User: The target is a nuclease from Halieaceae, possibly a single domain of it: MVSQQVASVRLPTGTDSPVQSVEATLELALASARNGLSALQASTTAIADTALDKPVHSASDYDLSGTVVRIADGDTLTLLDATNTQHKIRLHGIDTPERRQPYGNAAREALEALVAGQHIGVVVQDTDRYGRTVGTVYRNGLNVNLTLVEKGWAWWYERYARNDRELAQAQREARAARRGLWQDSHPIAPWEWRRLH

The starting binder is an antibody Fv, numbered sequentially along each chain: VH: EVQLVQSGAEVKKPGESLKISCKGSGYDFEDDMIGWVRQMPGKGLEWMGYIFTDDSDTRYSEKFKVQVTISADKSISTAYLQWSSLKASDTAMYYCARAPMLLYDGGPLDVWGQGTLVTVSS VL: DIVMTQTPLSLSVTPGQPASISCRSSQSLLDKYGYTLLHWYLQKPGQSPQLLIYEASNRYSGVPDRFSGSGSGTDFTLKISRVEAEDVGVYYCMQTLQPPDTFGQGTKVEIK

Folding the sequences together gives this model.
């Protein structure tokens, strides 16, 4: 019945929650890191968006696109496309803490900060055995899957992305810097948490 | 301890409705799926379908999709299997079982309920 | 649908002796990530099924090491190195590669 809430879901609704603070902090940090290369990229939002990270993917590079209308947890969202069809998207190659696992709410809030209410593109890697879409999510050219791992809100899901060197490296760096969930002295992978709980 | 506890045995007549339950405890119910498996008397196991317990999305075996309804109430950690009109051929043992919520592959049914015997006879 | 075929359908074993059960699938159970989605269950008399082996060869938590699984592709084997009285029941293989999930017919194991 979660989808029945969607008819009146207000994502990203005005909340006084840390979600809006985390989003602003994350965007500021990303913008600051990029702006160190050029002080004279004077265009407004469009140049700043282009300078935030990797080259912007064109619309033709995405298999799906639309507006985020629901975020179930740190690795699962729903988008609404131009034909008003909803698509449940599982973020490829990563796994975030479960709802009742330590850092589960923080991971969801991190995804919300990156994409809630935003227009996103999705490169589809797979459809699971149940027909759910598994893909890489982009917002203004920013790889959201990778960003969650870089900031320590998601694990690299080695089982399904064994040869993904970017995710592997992002996890190593986040762990070494003790970012996010890596502040825990004994973090448990979500796939292991599910077997134990 | 992770447990699935099913409702008790049922004796019904053809044409009656029935809803049996499967209550999970000892784990976060929304983290995994619940599957339903039929075992007719003296026969093997048949997969009937799953439910995603977080949003009640379902997948049915083609054989069962018009014969039963699978549902869940996550507020009480309970999944259901339901018939609108029972037939004598529905006489069987019905198991619920937990499946890991795996988006890319199918996991095993790792924890099983004790079963609910449904007997349908005139 | 993937058809799962078990042999033998019935097996009588002297206590302490090994037992071997075969399962064959109508198509490969190897997924594109390199995992084999074949599982083994035991249903003891009067009980619900219990998971023994997942993904062809991994023992589930609490399962004695006398149980082992092997095989790949379409041919799989469950072995019990020394059958004990508590091992009697019906053994099933199951595939979860693609819906509908399907079971083998079962192999009844008895002590003689």
């Amino acid at each position: 019945m979660v989808s029945q809430q969607v008819a009146s879901v207000r994502l990203p609704t005005g909340t006084d929650s840390p979600v809006q603070s985390v989003e602003a902090t994350l965007e500021l940090a990303l913008a600051s890191a990029r702006n160190g290369l050029s002080a004279l990229q004077a265009s407004t939002t469009a140049i700043a968006d282009t300078a935030l990270d990797k080259p912007v993917h064109s619309a033709s590079d995405y298999d799906l696109s639309g507006t985020v209308v629901r975020i179930a947890d740190g690795d699962t969202l729903t988008l609404l496309d131009a034909t008003n069809t909803q698509h449940k998207i599982r973020l490829h190659g990563i796994d975030t803490p479960e709802r009742r696992q330590p850092y589960g709410n923080a991971a969801r809030e991190a995804l919300e900060a990156l994409v809630a209410g935003q227009h996103i593109g999705v490169v589809v890697q797979d459809t699971d055995r149940y027909g759910r879409t598994v893909g890489t999510v982009y917002r203004n050219g920013l790889n959201v899957n990778l960003t969650l791992v870089e900031k320590g809100w998601a694990w690299w899901y080695e089982r399904y992305a064994r040869n993904d060197r970017e995710l592997a490296q992002a996890q190593r760096e986040a762990r070494a810097a003790r970012r996010g969930l890596w502040q825990d002295s004994h973090p448990i992978a979500p796939w292991e948490w599910r077997r134990l709980h | 301890e992770v447990q699935l506890v099913q409702s008790g045995a049922e004796v019904k007549k053809p044409g009656e409705s029935l809803k049996i339950s499967c209550k999970g405890s000892g784990y976060d119910f929304e983290d995994d799926m619940i599957g339903w498996v039929r075992q007719m008397p003296g026969k093997g196991l048949e997969w009937m379908g799953y439910i995603f317990t977080d949003d009640s999305d379902t997948r049915y075996s083609e054989k069962f999709k018009v014969q039963v309804t699978i549902s869940a109430d996550k507020s009480i950690s309970t999944a259901y299997l339901q018939w609108s009109s029972l037939k004598a051929s529905d006489t069987a043992m019905y198991y619920c079982a937990r499946a890991p919520m795996l988006l890319y592959d199918g996991g095993p049914l790792d924890v099983w309920g004790q079963g609910t015997l449904v007997t349908v006879s005139s | 649908d993937i058809v799962m075929t078990q042999t033998p359908l019935s097996l009588s074993v002297t206590p302490g002796q090994p037992a071997s059960i075969s399962c064959r699938s109508s198509q490969s159970l190897l997924d594109k990530y390199g995992y084999t989605l074949l599982h083994w269950y035991l249903q003891k008399p009067g009980q619900s099924p219990q998971l023994l082996i997942y993904e062809a060869s991994n023992r589930y938590s609490g399962v004695p090491d006398r149980f082992s699984g092997s095989g790949s592709g379409t041919d799989f084997t469950l072995k019990i190195s020394r059958v004990e009285a508590e091992d009697v029941g019906v053994y099933y293989c199951m595939q979860t590669l693609q819906p509908p999930d399907t079971f083998g017919q079962g192999t009844k194991v008895e002590i003689k």

What site does it cover?

Expert: An arginine-rich surface of loops, strands and helices. The heavy chain meets target R99, R100, Y130 and H92, while the light chain meets target D126, R129 and R159. All structures and outcomes here are computed predictions, with no experimental confirmation.

User: Evaluate the effect of heavy-chain R59E/light-chain Y35E on affinity.

Expert: Predicted affinity decreases. Heavy-chain R59 in CDR-H2 rests against target Y130 and hydrogen-bonds to its backbone, while light-chain Y35 in CDR-L1 lies on target R159 and bonds to R162. The variant cannot be placed reliably, so neither swap can be singled out. The starting design remains the parent sequence, the best so far and the basis for the next variant.

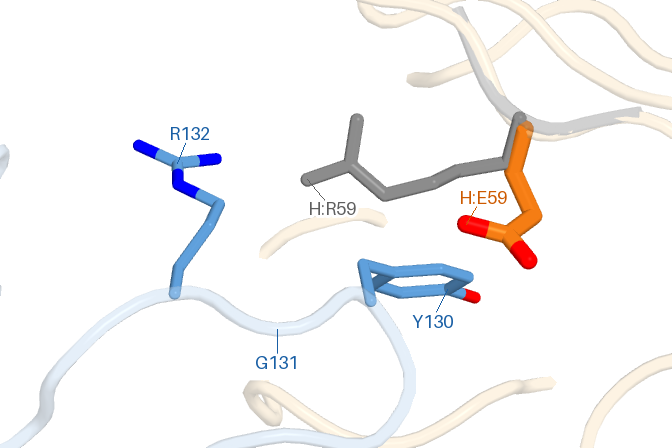
Heavy-chain R59E is overlaid on the parent pose near target Y130 and R132, with the old side chain gray, the new one orange and target residues blue. Here and below, any dashes link polar atoms that lie close in one sampled model; some don't hold up in repeat predictions, and the text doesn't count them.

User: Would light-chain P99L be a gain or a loss for binding?

Expert: A predicted loss. This CDR-L3 proline sits against target R129. Leucine may disturb that contact or loosen the loop, but the modelled complex is too uncertain to tell. The parent sequence stays.

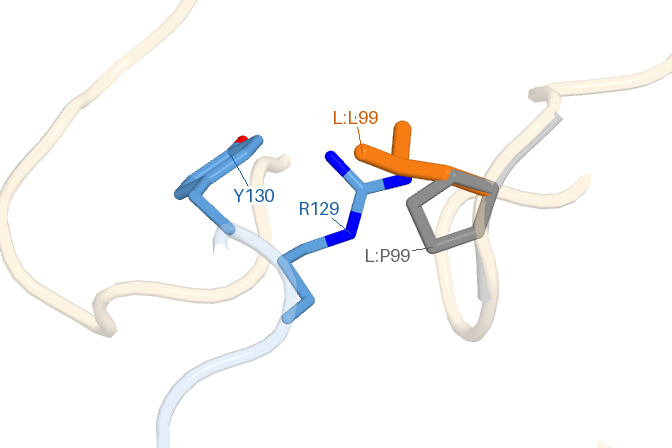
Light-chain P99L is overlaid on the parent pose beside target R129 and Y130.

User: Were the binder to carry heavy-chain D57Y/light-chain Y33M, how would it fare?

Expert: Likely far worse than the parent sequence, so both swaps are dropped. Heavy-chain D57 in CDR-H2 has no consistent target contact, whereas light-chain Y33 in CDR-L1 hydrogen-bonds to target D126 and leans on Y160. Methionine lacks both hydroxyl and ring, a plausible cost, but no dependable structure emerges and either swap could contribute.

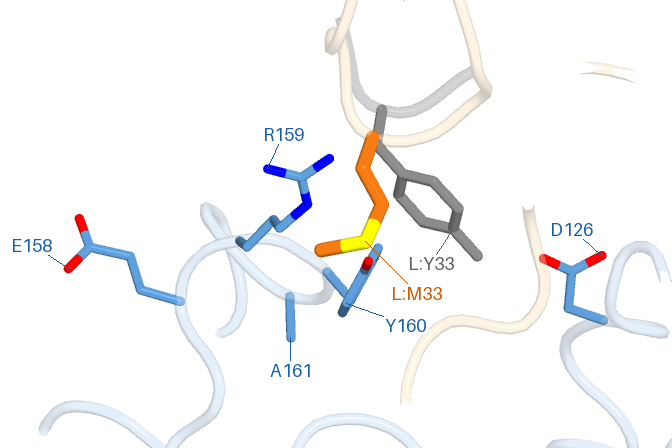
Light-chain Y33M is overlaid on the parent pose near target D126, R159 and Y160.

User: Predict the consequence of heavy-chain D28A/D31N for target engagement.

Expert: Engagement is predicted to be much weaker. In CDR-H1, D28 forms a salt bridge with target R100, and D31 sits near the like-charged target E98. Alanine cannot keep the bridge, and any relief of repulsion by asparagine appears insufficient. The new contacts are unresolved, and the parent sequence stands.

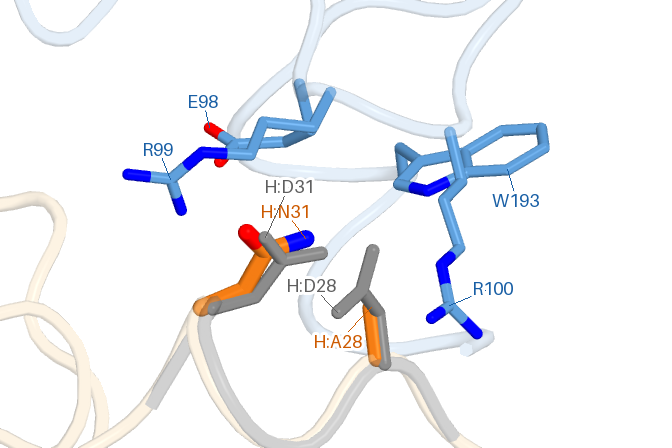
Heavy-chain D28A/D31N is overlaid on the parent pose near target E98, R99 and R100.

User: After heavy-chain D32Y/L103Y, does the binder attach better than before?

Expert: Yes, it is predicted to attach better. In CDR-H1, D32 only grazes target R194, while Y32 hydrogen-bonds to the backbone of target R194 and H197. In CDR-H3, L103 contacts target R90. Y103 keeps that contact, spreads across target H92, V134, Y157 and Y160, and hydrogen-bonds to H92 and the G93 backbone. Heavy-chain D28 also picks up target R99. Tyrosine's reach and hydroxyl seem useful at both positions, though the credit cannot be divided. Both swaps enter the parent sequence.

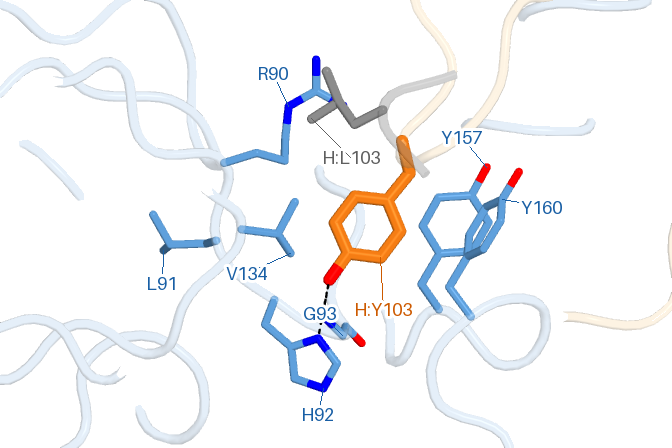
Heavy-chain L103Y is shown among target R90, H92, G93, V134, Y157 and Y160.

User: Evaluate the effect of heavy-chain Y104I/light-chain Q98E on affinity.

Expert: No discernible effect is predicted. Heavy-chain Y104 in CDR-H3 hydrogen-bonds to target H92 and nestles against D126, V134 and Y160. Isoleucine gives up target H92 and Y160 but adds contact with D128 and a backbone hydrogen bond with R129. Light-chain position 98 in CDR-L3 only brushes target R129 either way. Neither swap is kept.

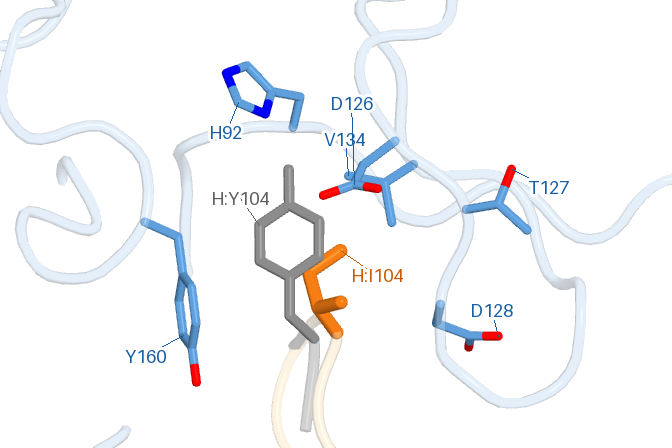
Heavy-chain Y104I is shown with target H92, D126, D128, V134 and Y160.

User: Would heavy-chain Y104I alone be a gain or a loss?

Expert: A large predicted loss, so Y104 stays. The variant has no reliable placement, which suggests that tyrosine's bond to target H92 and its broad packing matter. Light-chain Q98E apparently offsets the loss in the paired variant, perhaps through attraction to this basic surface, although its marginal contact does not explain that.

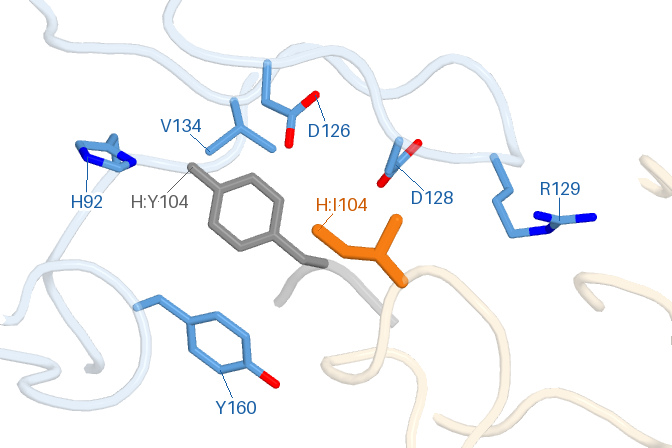
Heavy-chain Y104I is shown with target H92, D126, R129, V134 and Y160.

User: How would a binder carrying light-chain Y35Q/T96W fare?

Expert: Likely on par with the parent sequence, which is retained. Q35 still touches target R159 and adds a hydrogen bond to Y160. W96 in CDR-L3 keeps the backbone bond to target R129 and also lies against it. Among other shifts, heavy-chain D105 trades its salt bridge from target R159 to R194, and heavy-chain Y32 loses its bond to target H197. The gains and losses may simply cancel.

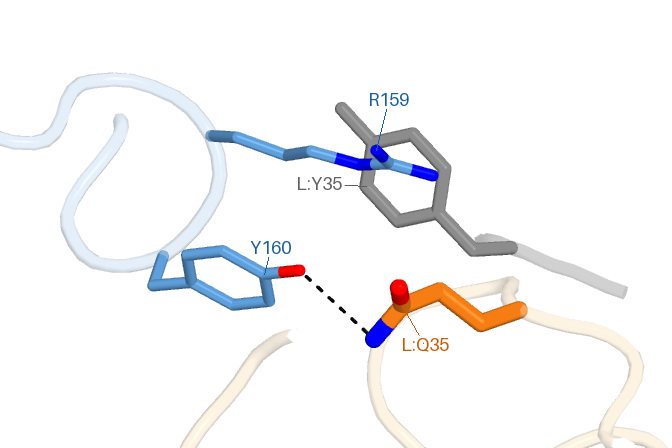
Light-chain Y35Q is shown beside target R159 and Y160.

User: Predict the consequence of light-chain Y33V for engagement.

Expert: Much weaker engagement is expected, and Y33 stays. The new arrangement is uncertain, but valine's side chain cannot hydrogen-bond to target D126 and is probably too short to cover Y160. This isolates the position and suggests that losing Y33 also hurts the earlier methionine variant.

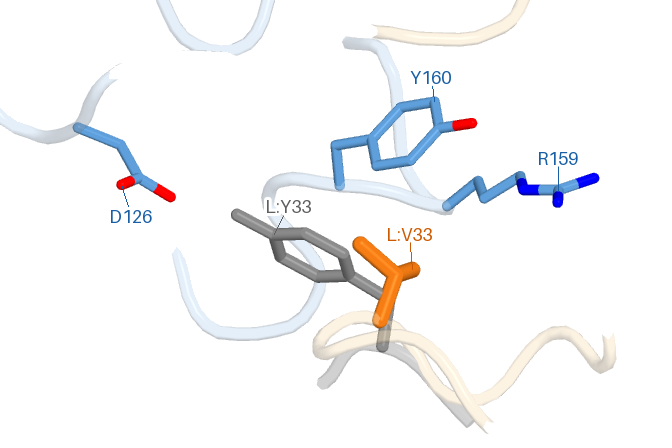
Light-chain Y33V is overlaid on the parent pose near target D126, R159 and Y160.

User: Does the binder attach better after heavy-chain E30Y/light-chain L37Q?

Expert: No, it is predicted to attach far less well. Heavy-chain E30 in CDR-H1 forms a salt bridge with target R99, while light-chain L37 in CDR-L1 scarcely reaches target R159. Losing the charge pair is one possible cause, and disturbing the light-chain loop is another. No trustworthy structure separates them, and both swaps are discarded.

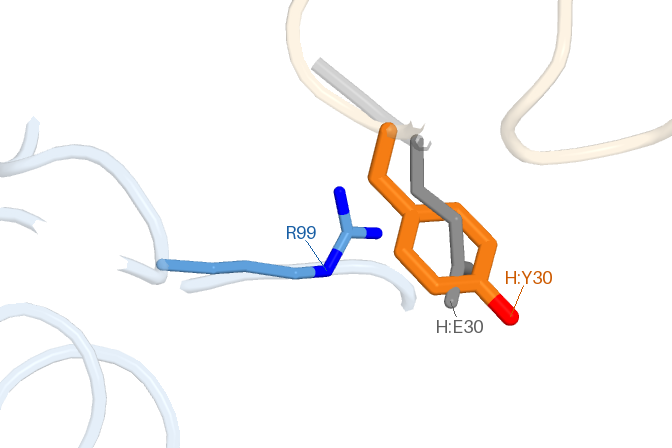
Heavy-chain E30Y is overlaid on the parent pose beside target R99.

User: Evaluate the effect of light-chain P99L on the current parent sequence.

Expert: Predicted affinity increases, and L99 is carried forward. Proline contacts target R129, whereas leucine settles against Y130, whose ring plausibly suits a hydrophobic partner. The same swap is unfavorable in the starting design, so its value appears to depend on heavy-chain D32Y/L103Y, though the contacts do not show how.

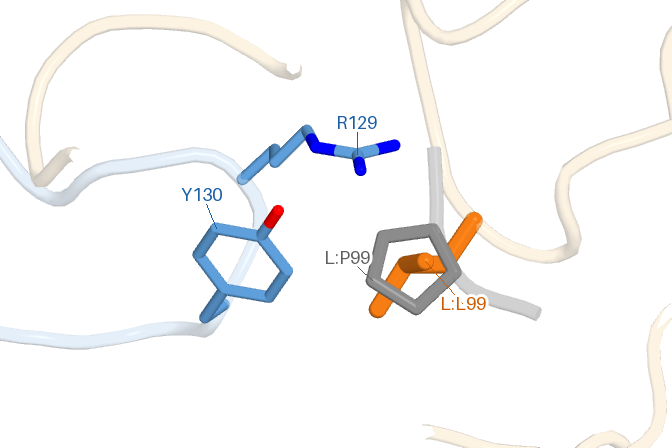
Light-chain P99L is shown beside target R129 and Y130.

User: Would heavy-chain D28Q/light-chain L99Y be a gain or a loss?

Expert: A large predicted loss. Heavy-chain D28 now only skims target R99 and R100, while glutamine lies against the first and hydrogen-bonds to the second. Light-chain Y99 contacts target R129 in place of Y130. Losing the leucine packing or the negative charge may outweigh the new contacts. The parent sequence is unchanged.

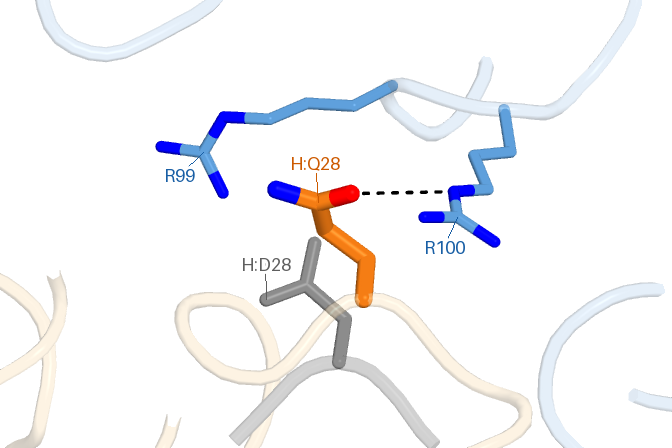
Heavy-chain D28Q is shown beside target R99 and R100.

User: Were the binder to carry heavy-chain Y27F/M101D, how would it fare?

Expert: Likely better, and this variant becomes the parent sequence. In CDR-H3, M101 has no stable target contact, but aspartate forms a salt bridge with target R132. In CDR-H1, Y27 bonds through its backbone to target R100, whereas F27 merely grazes target H197. Heavy-chain L102 gains contact with target R194 and light-chain K32 with target D126, while heavy-chain D31 loses a bridge to target R99. The new charge pair is an appealing explanation, but no variant isolates it.

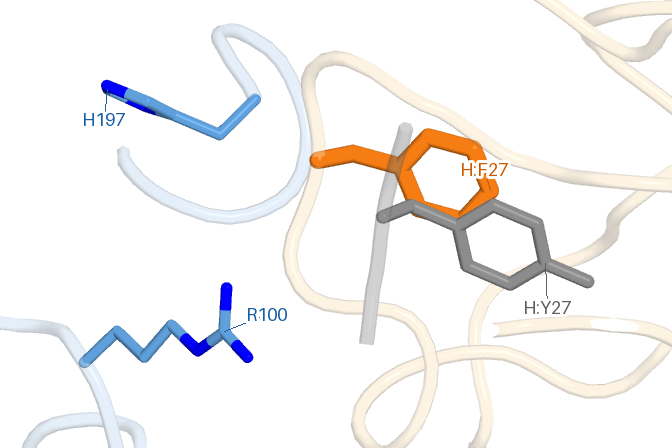
Heavy-chain Y27F is shown with target R100 and H197.

User: Predict the consequence of light-chain Y35F for engagement.

Expert: Essentially no change is predicted. Phenylalanine keeps the ring against target R159 and gives up the hydrogen bond to R162, so the hydroxyl seems dispensable. The parent sequence keeps Y35.

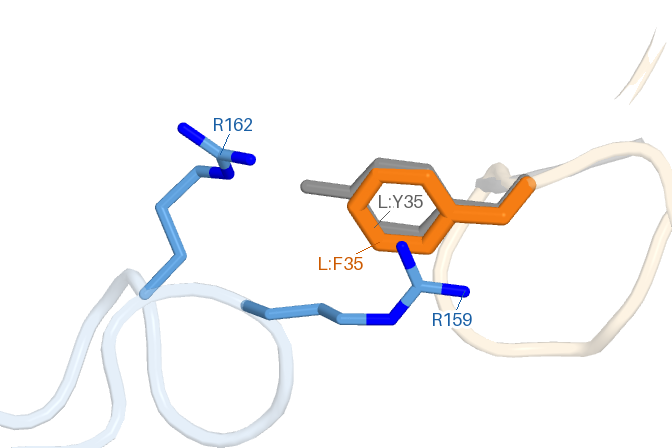
Light-chain Y35F is shown beside target R159 and R162.

User: After heavy-chain D28W/M33F, does the binder attach better?

Expert: No, it is predicted to attach less well, and neither swap is kept. W28 spreads over target R100, W193 and H197, adding a backbone bond to H197. F33 in CDR-H1 contacts target Y130, as methionine does. Despite some further gains, heavy-chain F52 loses target Y130 and R132, heavy-chain D54 loses its bridge to target K88, and heavy-chain K74 nears the like-charged target R99. The larger rings may shift the binder at the expense of CDR-H2.

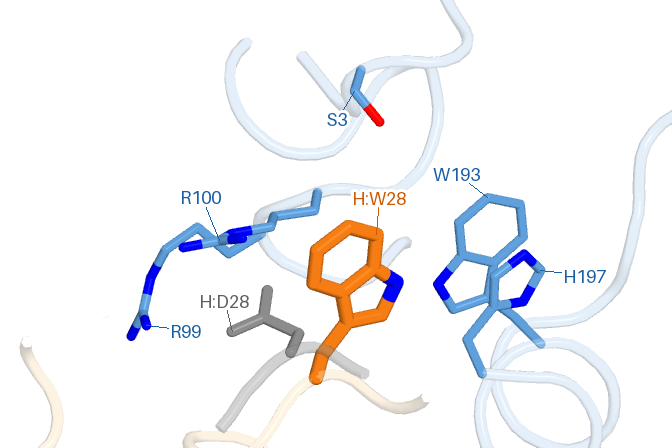
Heavy-chain D28W is shown with target R99, R100, W193 and H197.

User: Which design is best overall, and what does this target want from a binder?

Expert: The best carries heavy-chain Y27F/D32Y/M101D/L103Y and light-chain P99L. It has a confidently modelled interface and is predicted to bind far better than the start.

Its sequence is: VH: EVQLVQSGAEVKKPGESLKISCKGSGFDFEDYMIGWVRQMPGKGLEWMGYIFTDDSDTRYSEKFKVQVTISADKSISTAYLQWSSLKASDTAMYYCARAPDLYYDGGPLDVWGQGTLVTVSS VL: DIVMTQTPLSLSVTPGQPASISCRSSQSLLDKYGYTLLHWYLQKPGQSPQLLIYEASNRYSGVPDRFSGSGSGTDFTLKISRVEAEDVGVYYCMQTLQLPDTFGQGTKVEIK

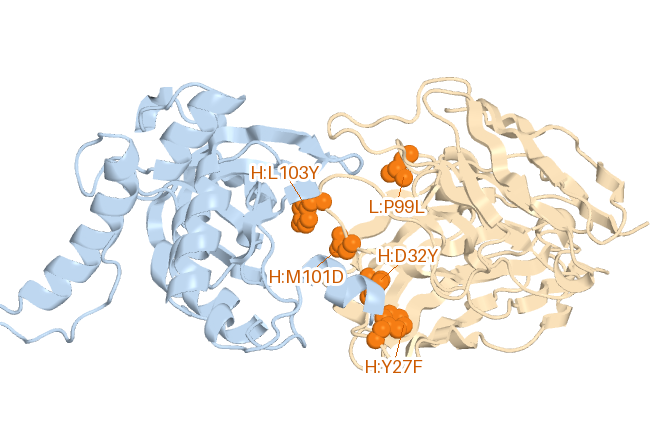
The whole final complex shows the target in pale blue, the binder in pale orange and the side chains that differ from the start as orange spheres.

The predictions favor acidic side chains placed opposite particular basic residues. Heavy-chain E30 pairs with target R99, heavy-chain D54 and D55 with target K88, and heavy-chain D101 with target R132. Light-chain E55 and D101 pair with target R159 and R129, respectively. Most of these pairs are supported by the modelled structure alone.

They also favor tyrosines that both pack and hydrogen-bond, most clearly heavy-chain Y104 at target H92 and light-chain Y33 at target D126, with heavy-chain Y32 and Y103 supported as a pair. Target Y130 takes a hydrophobic surround of heavy-chain M33, Y50 and F52, joined by light-chain L99 once that tyrosine pair is present. At light-chain position 35, a ring without a hydroxyl suffices.

They disfavor lone swaps of heavy-chain Y104 or light-chain Y33 to smaller aliphatic residues. Paired variants also caution against removing CDR-H1 acids that face arginines, adding acids at the cost of existing contacts, and introducing bulk that gains contacts in one loop while another loses them.